Substitutions in a minibinder modelled against a LytTR family DNA-binding domain

The target is a LytTR family transcriptional regulator DNA-binding domain-containing protein from Prevotellaceae.

Target sequence: MYRTCQCTTDDIVFVQADGNYSDVYLFNGKPHKMTFKLKFFEDAFLQLQYNFFIRVGKSLIVNKKYIYVINISTQELLLSGSRLSVEFKLRASKDALKELKDQI

Starting minibinder: SMKDLFLYIIKKALKDAKKGKATDYEYGNALAIVKQLKELKKYFAGKISEKEAEKELKKIIKEYEKITGDKSIAEKVRENTIWAANIIYNNQ

The predicted pose of the binder on its target:
Amino acid sequence: MYRTCQCTTDDIVFVQADGNYSDVYLFNGKPHKMTFKLKFFEDAFLQLQYNFFIRVGKSLIVNKKYIYVINISTQELLLSGSRLSVEFKLRASKDALKELKDQI
Amino acid sequence: SMKDLFLYIIKKALKDAKKGKATDYEYGNALAIVKQLKELKKYFAGKISEKEAEKELKKIIKEYEKITGDKSIAEKVRENTIWAANIIYNNQ
Repeated sequence: MYRTCQCTTDDIVFVQADGNYSDVYLFNGKPHKMTFKLKFFEDAFLQLQYNFFIRVGKSLIVNKKYIYVINISTQELLLSGSRLSVEFKLRASKDALKELKDQI
Repeated sequence: SMKDLFLYIIKKALKDAKKGKATDYEYGNALAIVKQLKELKKYFAGKISEKEAEKELKKIIKEYEKITGDKSIAEKVRENTIWAANIIYNNQ
């Protein structure tokens, strides 16, 4: 029996910018702070055969598979799903959420 | 795959650094990641022990601190490179 890396891109829920860094959040709620700006992740996701990742404003890339609620009036983006051990409540501008809603 | 994602990011970061447009931070970051991955590749191939790898990674991180002037993130650079190396080189 062989065992490859147990991490797939489906395990990534969202990526959040933090200056020169990006926080990669996995389905188990565990962030991995990476020393790459968000743009590197955006470019890399575009190379995937099936890209489920959408840029949301300047600071977020979300996996559209986990989008549960988009609340434009309260500026909230709720990520959830059966694989996720936690829900993620994120904030984004109204304009960013309007653009996101048009894409899904 | 996650492996393909990280290999793409690392390759692009190194390419950008070689173009001579990198700050000391960007150059130090790219260099530290590449050097650590080379050592971790040896470790996962069984060519060096865990203790030998840890010793070399600590040396590389000290070089990172000198190049960038940033001690606050150095341990995170090491931890995340180990995480990426497991994804790239560990076939378990």

Every structure and effect described here comes from computational prediction, and none has been measured.

Step 1. F6A/I73V is predicted to impair binding. In the parent, here the starting design, Phe6 of helix 1 lies against target Met34, and Ile73 of helix 4 against target Tyr21. Both changes remove hydrophobic bulk, which may loosen the fit at either site. The variant cannot be placed reliably on the target, so its contacts are unknown, and it is set aside.

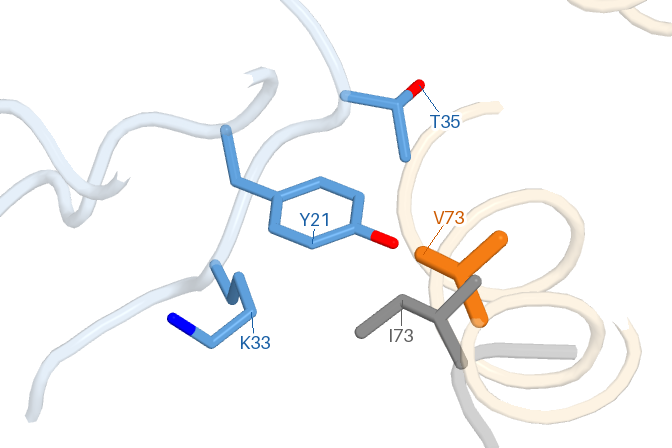
I73V near target Tyr21, Lys33 and Thr35, with the old side chain gray, the new one orange and target residues blue. Throughout, dashed lines are the polar contacts of just the one model drawn; the discussion ignores those that don't recur across predictions.

Step 2. M2W/Y25I/N91S is predicted to impair binding severely. The parent's Met2, in helix 1, touches target Cys7, Thr8 and Ile12, and its Tyr25, in helix 2, touches target Asn20 and Tyr21. Binder loop residue Asn91 has no consistent partner. A rigid indole may fit poorly where flexible methionine sat, but the variant yields no dependable model of the complex, and the three changes cannot be separated. None is kept.

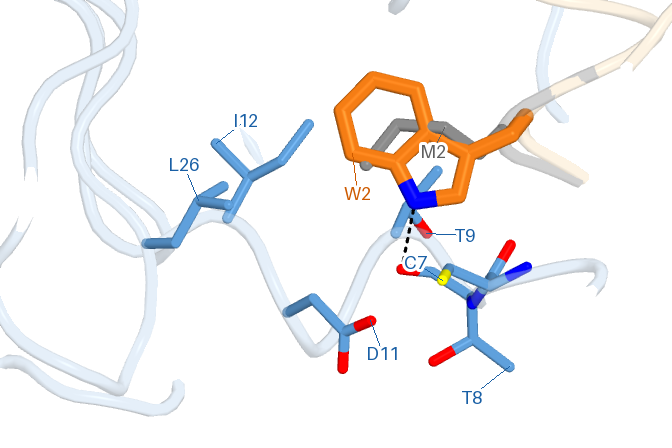
M2W beside target Cys7, Thr8, Thr9, Asp11, Ile12 and Leu26.

Step 3. A large loss of binding is predicted for L5H. The parent's Leu5, in helix 1, rests against Ala44 and Phe45 of a target helix. These nonpolar side chains offer nothing to satisfy the nitrogens of an imidazole, so histidine probably carries a desolvation cost. This remains an inference, since the variant's binding position is uncertain. Leucine stays.

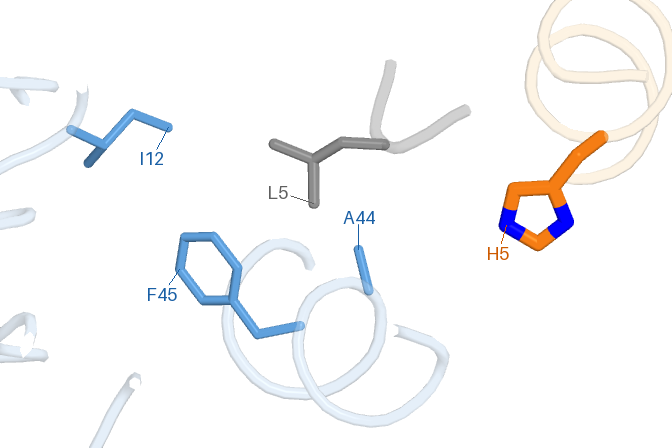
L5H, laid onto the parent's pose, with target Ile12, Ala44 and Phe45.

Step 4. Y8N is predicted to impair binding. Binder Tyr8, also in helix 1, spreads its ring across target Asp43, Ala44 and Gln47. Asparagine is shorter and presumably covers less of this helical surface, although no reliable complex is obtained to show it. The parent is unchanged.

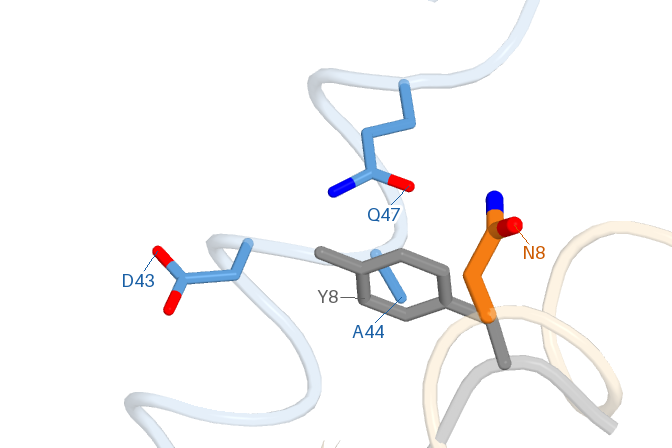
Y8N alongside target Asp43, Ala44 and Gln47.

Step 5. M2V leaves predicted binding essentially unchanged. Like the methionine, binder Val2 touches target Cys7 and Thr8, but it trades Ile12 for Thr9. Elsewhere, binder Asn80 gains a hydrogen bond to target His32, while binder Phe6 loses contact with target Met34. A smaller nonpolar residue thus appears tolerable at position 2 in this parent, but it brings no advantage and is not adopted.

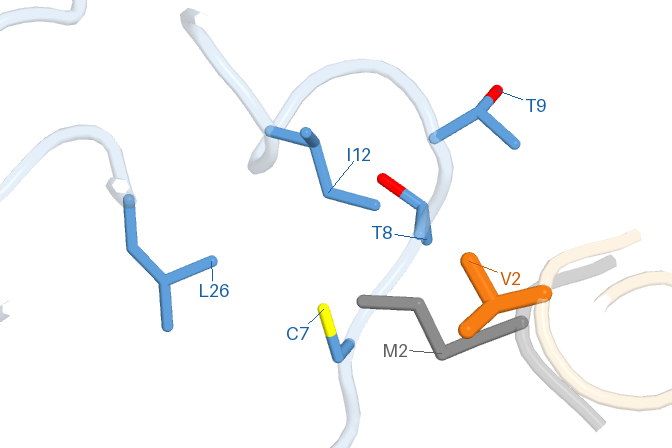
M2V with target Cys7, Thr8, Thr9, Ile12 and Leu26.

Step 6. Y25E/K76L is predicted to improve binding. Binder Glu25 accepts a hydrogen bond from target Tyr21, replacing the tyrosine's contacts with that residue and Asn20. In binder helix 4, Lys76 had no consistent partner, whereas Leu76 lies against target Lys33 and Thr35, whose side-chain carbons can suit a leucine. Binder Asn80 gains hydrogen bonds to the backbone and side chain of Thr35. In exchange, binder Asn29 loses its bond to the Thr35 backbone, Asp70 its bond to Tyr21, and Val77 its contact with Thr35. Either change could account for the gain, and both enter the parent.

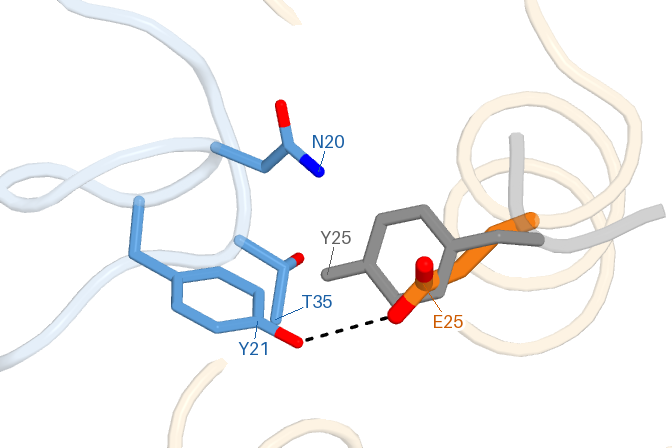
Y25E near target Asn20, Tyr21 and Thr35.

Step 7. With A84I, binding is predicted to improve. Binder Ala84, in helix 4, makes no lasting contact, but isoleucine reaches Met34 on a target strand, plausibly filling spare room beside a hydrophobic side chain. Binder Phe6 also gains contact with target Phe41, Leu76 with target Tyr21, and Met2 forms a backbone hydrogen bond with target Cys7. Binder Leu40 and Glu54 lose contact with target Tyr2 and Met1, respectively. Ile84 is carried forward.

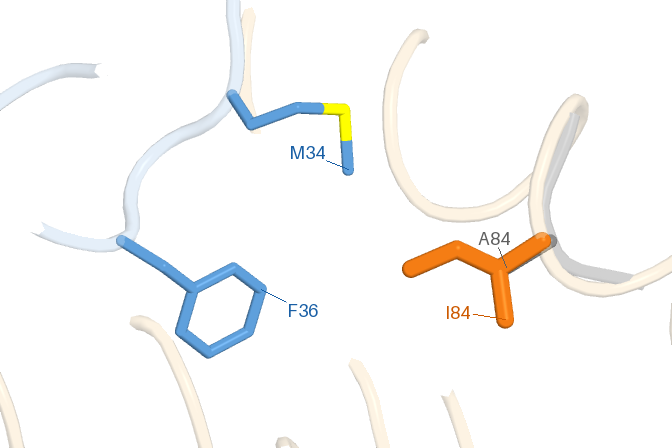
A84I next to target Met34 and Phe36.

Step 8. M2I/I9A/Y43L is predicted to impair binding greatly. The parent's Ile9, in helix 1, sits among target Phe36, Phe40, Phe41 and Ala44, and alanine retains only Phe40 and Ala44. Binder Ile2 touches target Thr8 and Thr9 but loses Ile12 and Cys7, including the backbone bond. Leu43, in binder helix 2, gains contact with target Tyr2, and binder Lys12 leaves target Phe40 for a salt bridge with Asp43. Reduced filling of the aromatic cluster is a plausible cause of the loss, though it is not isolated. The variant is dropped.

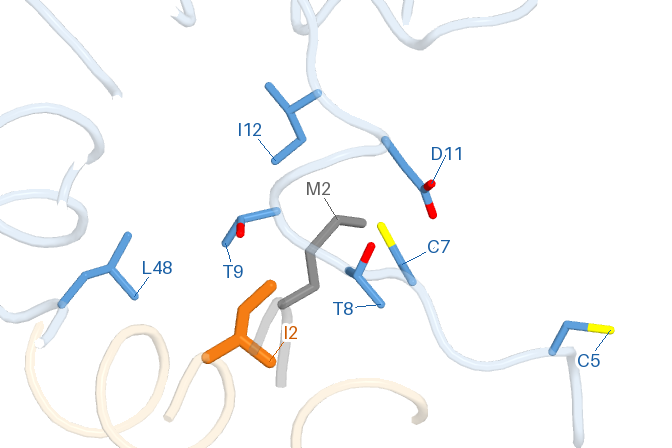
M2I among target Cys5, Cys7, Thr8, Thr9, Asp11, Ile12 and Leu48.

Step 9. Binding is predicted to be impaired by W83V/I87M, both in helix 4. Binder Trp83 spans Val24, Leu26, His32 and Met34 on the target's strands, whereas valine reaches only His32 and Met34. At binder position 87, a marginal contact with target Cys7 becomes an equally marginal one with Leu26. The backbone bond from binder Met2 to target Cys7 also disappears, as does binder Asn29's contact with target Thr35. This broad patch probably needs a large side chain, and neither change is kept.

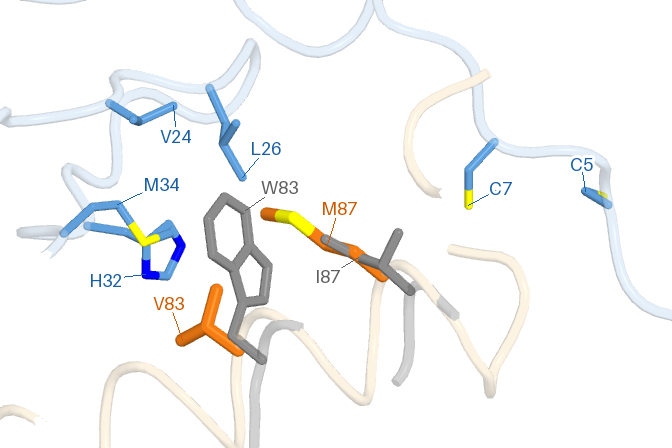
W83V and I87M with target Cys5, Cys7, Val24, Leu26, His32 and Met34.

Step 10. E26D is predicted to improve binding. Both acids at this helix 2 position form a salt bridge with target Lys37. Glutamate also lies against that lysine, while aspartate instead touches target Phe40, and binder Glu25 loses its hydrogen bond to target Tyr21. The shorter acid may hold the ion pair at less cost in flexibility, but the contacts alone do not clearly explain the gain. Asp26 joins the parent.

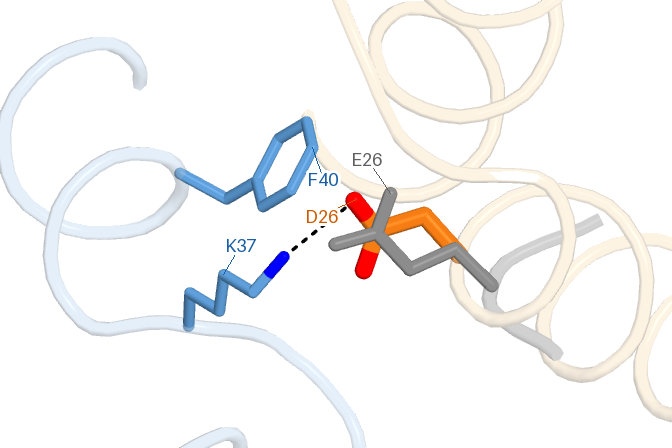
E26D beside target Lys37 and Phe40.

Step 11. A17G has no appreciable effect on predicted binding. Neither alanine nor glycine at this position in binder helix 1 makes regular contact with the target. Glycine generally destabilizes helices, but no such cost is apparent in the outcome. Ala17 remains.

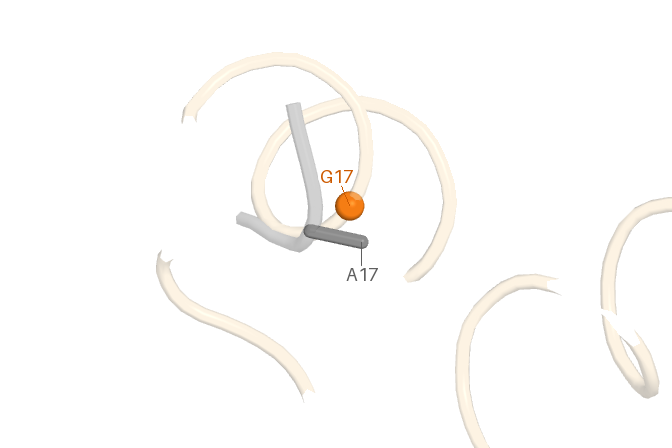
A17G, with no target residue close enough to be drawn.

Step 12. Y8N/L76Q is predicted to impair binding. Binder Asn8 keeps only target Ala44, giving up the tyrosine's contacts with Asp43 and Gln47. Binder Gln76 stays against target Lys33 and Thr35 and adds a hydrogen bond to the Lys33 backbone, but loses Tyr21, while binder Val77 regains Thr35. Because Y8N alone is unfavorable in step 4, it may be enough to explain the result, leaving the effect of glutamine unresolved. The parent stands.

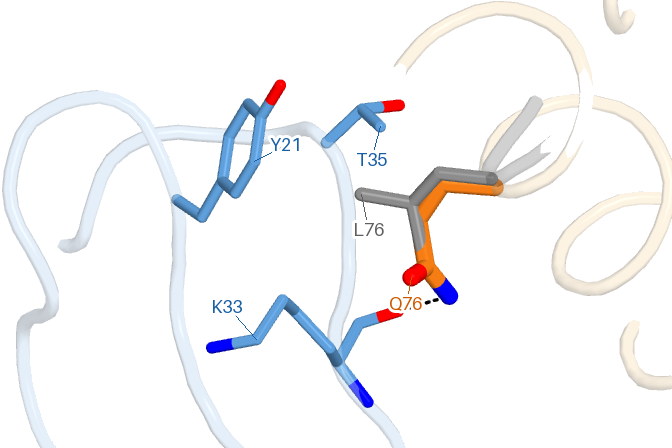
L76Q near target Tyr21, Lys33 and Thr35.

Step 13. For I9A/A13V/N80D, the prediction is severely impaired binding. Binder Ala9 retains only target Phe36 of the isoleucine's partners, while Val13, a helical turn away, touches target Phe36 and Phe40 as alanine did. In helix 4, the parent's Asn80 hydrogen-bonds to the backbone of target Lys33 and Thr35 and to the Thr35 side chain. Aspartate stays against target Met34 but loses these bonds, possibly because it lacks the amide's donor group. Binder Glu25 regains its bond to target Tyr21, and binder Met2 loses its bond to target Cys7. Both I9A and N80D are plausible causes, and all three changes are discarded.

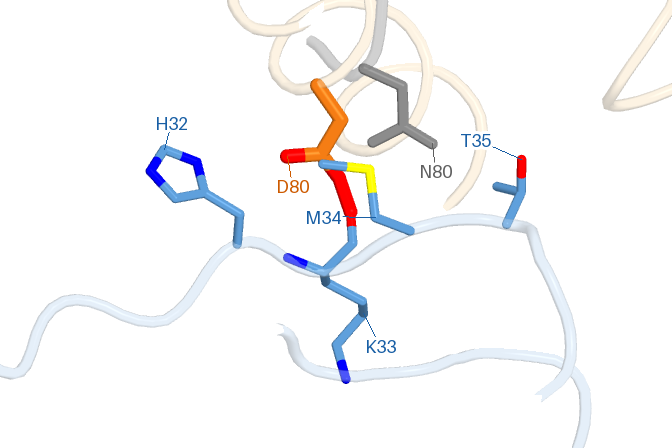
N80D with target His32, Lys33, Met34 and Thr35.

Step 14. L5V/A13I/E56K is predicted to improve binding. Binder Val5 preserves the leucine's contacts with target Ala44 and Phe45 and adds Leu48, keeping this site nonpolar. Binder Ile13 meets target Phe36 and Phe40 as alanine did, but with more hydrocarbon to offer their rings. Position 56, in binder helix 3, has no consistent partner before or after. Binder Phe6 gains target Phe36 and binder Leu40 regains target Tyr2, while Met2 loses its backbone bond to target Cys7. The Glu25 bond to target Tyr21 returns. Better hydrophobic fit along helix 1 is a reasonable explanation, though no single change can be credited. All three are carried forward.

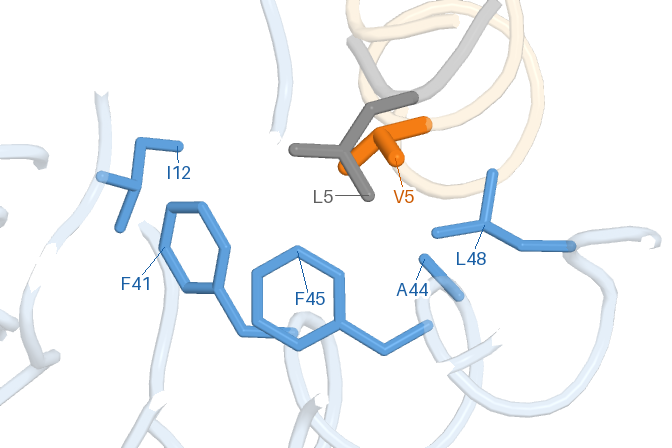
L5V among target Ile12, Phe41, Ala44, Phe45 and Leu48.

Step 15. I9M/W83E is predicted to impair binding markedly. In the parent, Ile9 occupies the cluster of target Phe36, Phe40, Phe41 and Ala44, and Trp83 covers target Cys7, Val24, Leu26, His32 and Met34. Methionine preserves hydrophobicity but alters shape, while glutamate would bring a charge to a largely nonpolar patch. The latter seems the harsher change, but the variant has no trustworthy bound structure to support that reading. It is not retained.

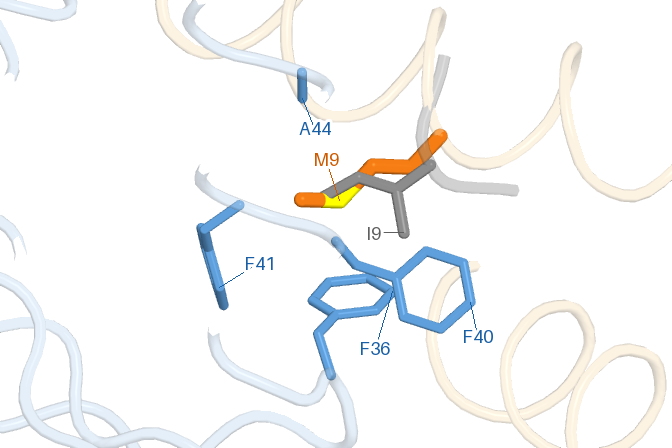
I9M with target Phe36, Phe40, Phe41 and Ala44.

Step 16. Impaired binding is predicted for Y8R/D16N/D26Y. Binder Arg8 keeps target Ala44 and Gln47 but loses Asp43, forming no salt bridge despite the complementary charge. Binder position 16, in helix 1, only grazes target Phe40 as either residue. Binder Tyr26 lies against target Lys37 and Phe40 but cannot reproduce the aspartate's ion pair, and binder Ala53 loses target Tyr2. The missing salt bridge and the reduced coverage at position 8 may both contribute. The parent is kept.

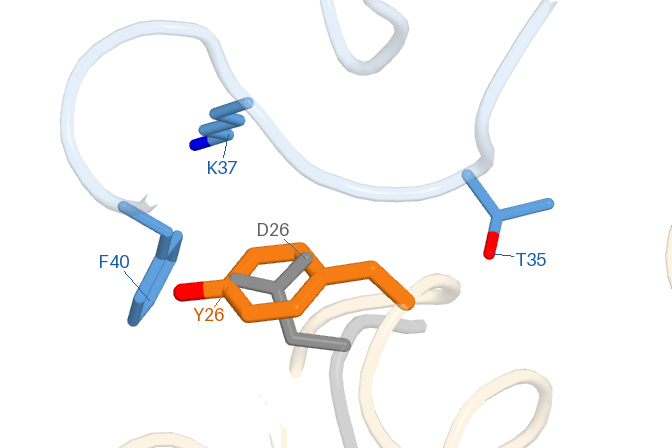
D26Y near target Thr35, Lys37 and Phe40.

Step 17. F6L leaves predicted binding about the same. Binder Phe6 contacts target Met34, Phe36 and Phe41, whereas leucine only brushes the first two. Binder Trp83 also loses target Val24 and Leu26, and binder Ala53 loses target Tyr2. The contacts do not explain why these losses cost so little, but the ring at position 6 appears dispensable when a sizable hydrophobic residue replaces it. Phe6 stays.

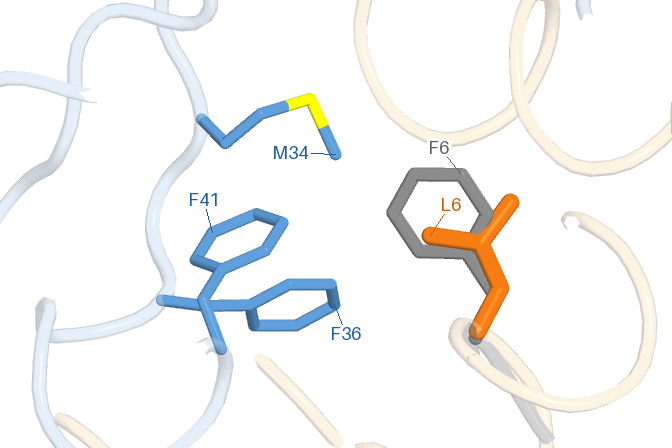
F6L beside target Met34, Phe36 and Phe41.

Step 18. M2V/E25Y/E54Q is predicted to impair binding substantially. Binder Val2 loses target Ile12, as in the neutral step 5. Restoring binder Tyr25 exchanges the hydrogen bond to target Tyr21 for one to the Thr35 backbone and a contact with Asn20, and binder Asn29 also bonds to Thr35. In helix 3, binder Gln54 loses the glutamate's contact with target Tyr2. Binder Phe44 loses target Arg3, and binder Glu50 its bond to the backbone of target Met1. Suspicion falls mainly on positions 25 and 54, though valine could behave differently in this parent. The variant is set aside.

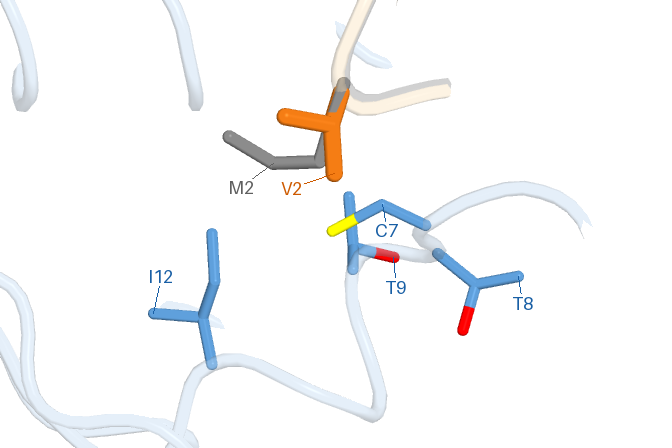
M2V with target Cys7, Thr8, Thr9 and Ile12.

Step 19. F44Y is predicted to impair binding sharply. Binder Phe44, in helix 2, lies against target Arg3. Tyrosine instead contacts target Tyr2 and hydrogen-bonds to its backbone, while binder Glu50 loses its bond to target Met1. Farther away, binder Glu25 loses its bond to target Tyr21, and binder Asn29 forms hydrogen bonds to target Thr35. The added hydroxyl may reposition the target's N-terminal segment, although the contacts explain the size of the loss only in part. Phe44 is retained.

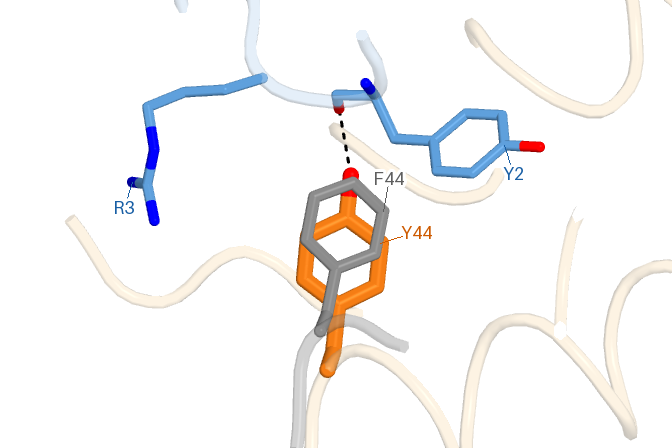
F44Y next to target Tyr2 and Arg3.

The best design is the product of step 14, carrying L5V/A13I/Y25E/E26D/E56K/K76L/A84I. It is predicted to bind far better than the starting design, and its interface is modelled with confidence.

Final minibinder: SMKDVFLYIIKKILKDAKKGKATDEDYGNALAIVKQLKELKKYFAGKISEKEAEKKLKKIIKEYEKITGDKSIAELVRENTIWIANIIYNNQ

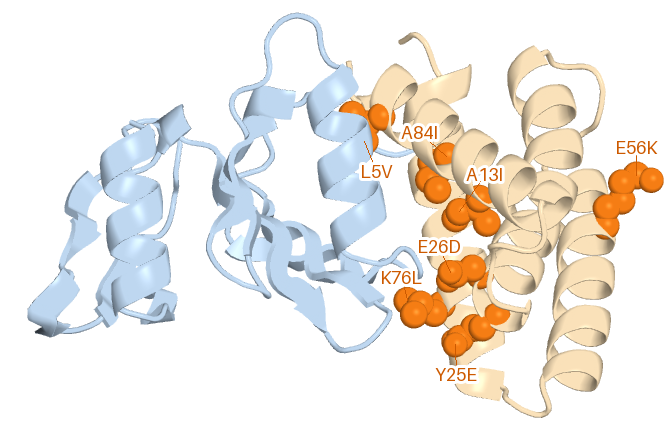
The final complex, with the target pale blue, the binder pale orange and side chains that differ from the start as orange spheres.

For this target, the predictions favor hydrophobic coverage of two adjoining surfaces. Binder helix 1 meets target Phe36, Phe40, Phe41, Ala44 and Phe45 with aliphatic residues at positions 5, 9 and 13, flanked by Tyr8 and by phenylalanine or leucine at position 6. Helix 4 covers the target's strands with a large aromatic at position 83, isoleucine at 84 against Met34, and leucine at 76. The favored polar contacts are binder Asn80 to the backbone of target Lys33 and Thr35, a short acid at position 26 opposite target Lys37, and Glu25 near target Tyr21. Binder Phe44 and helix 3 engage the target's N-terminal loop, with Asn86 and Asn90 adding hydrogen bonds nearby. Several of these preferences rest on combined changes or on modelled contacts alone.

The clearest changes to avoid, each tested singly, are histidine at binder position 5, asparagine at 8 and tyrosine at 44. Combined changes also argue against shrinking Ile9 or Trp83, placing an acid at 80 or 83, and removing the charge at 26. A new hydrogen bond does not by itself improve predicted binding, and the predictions favor preserving nonpolar fit and the existing polar partners first.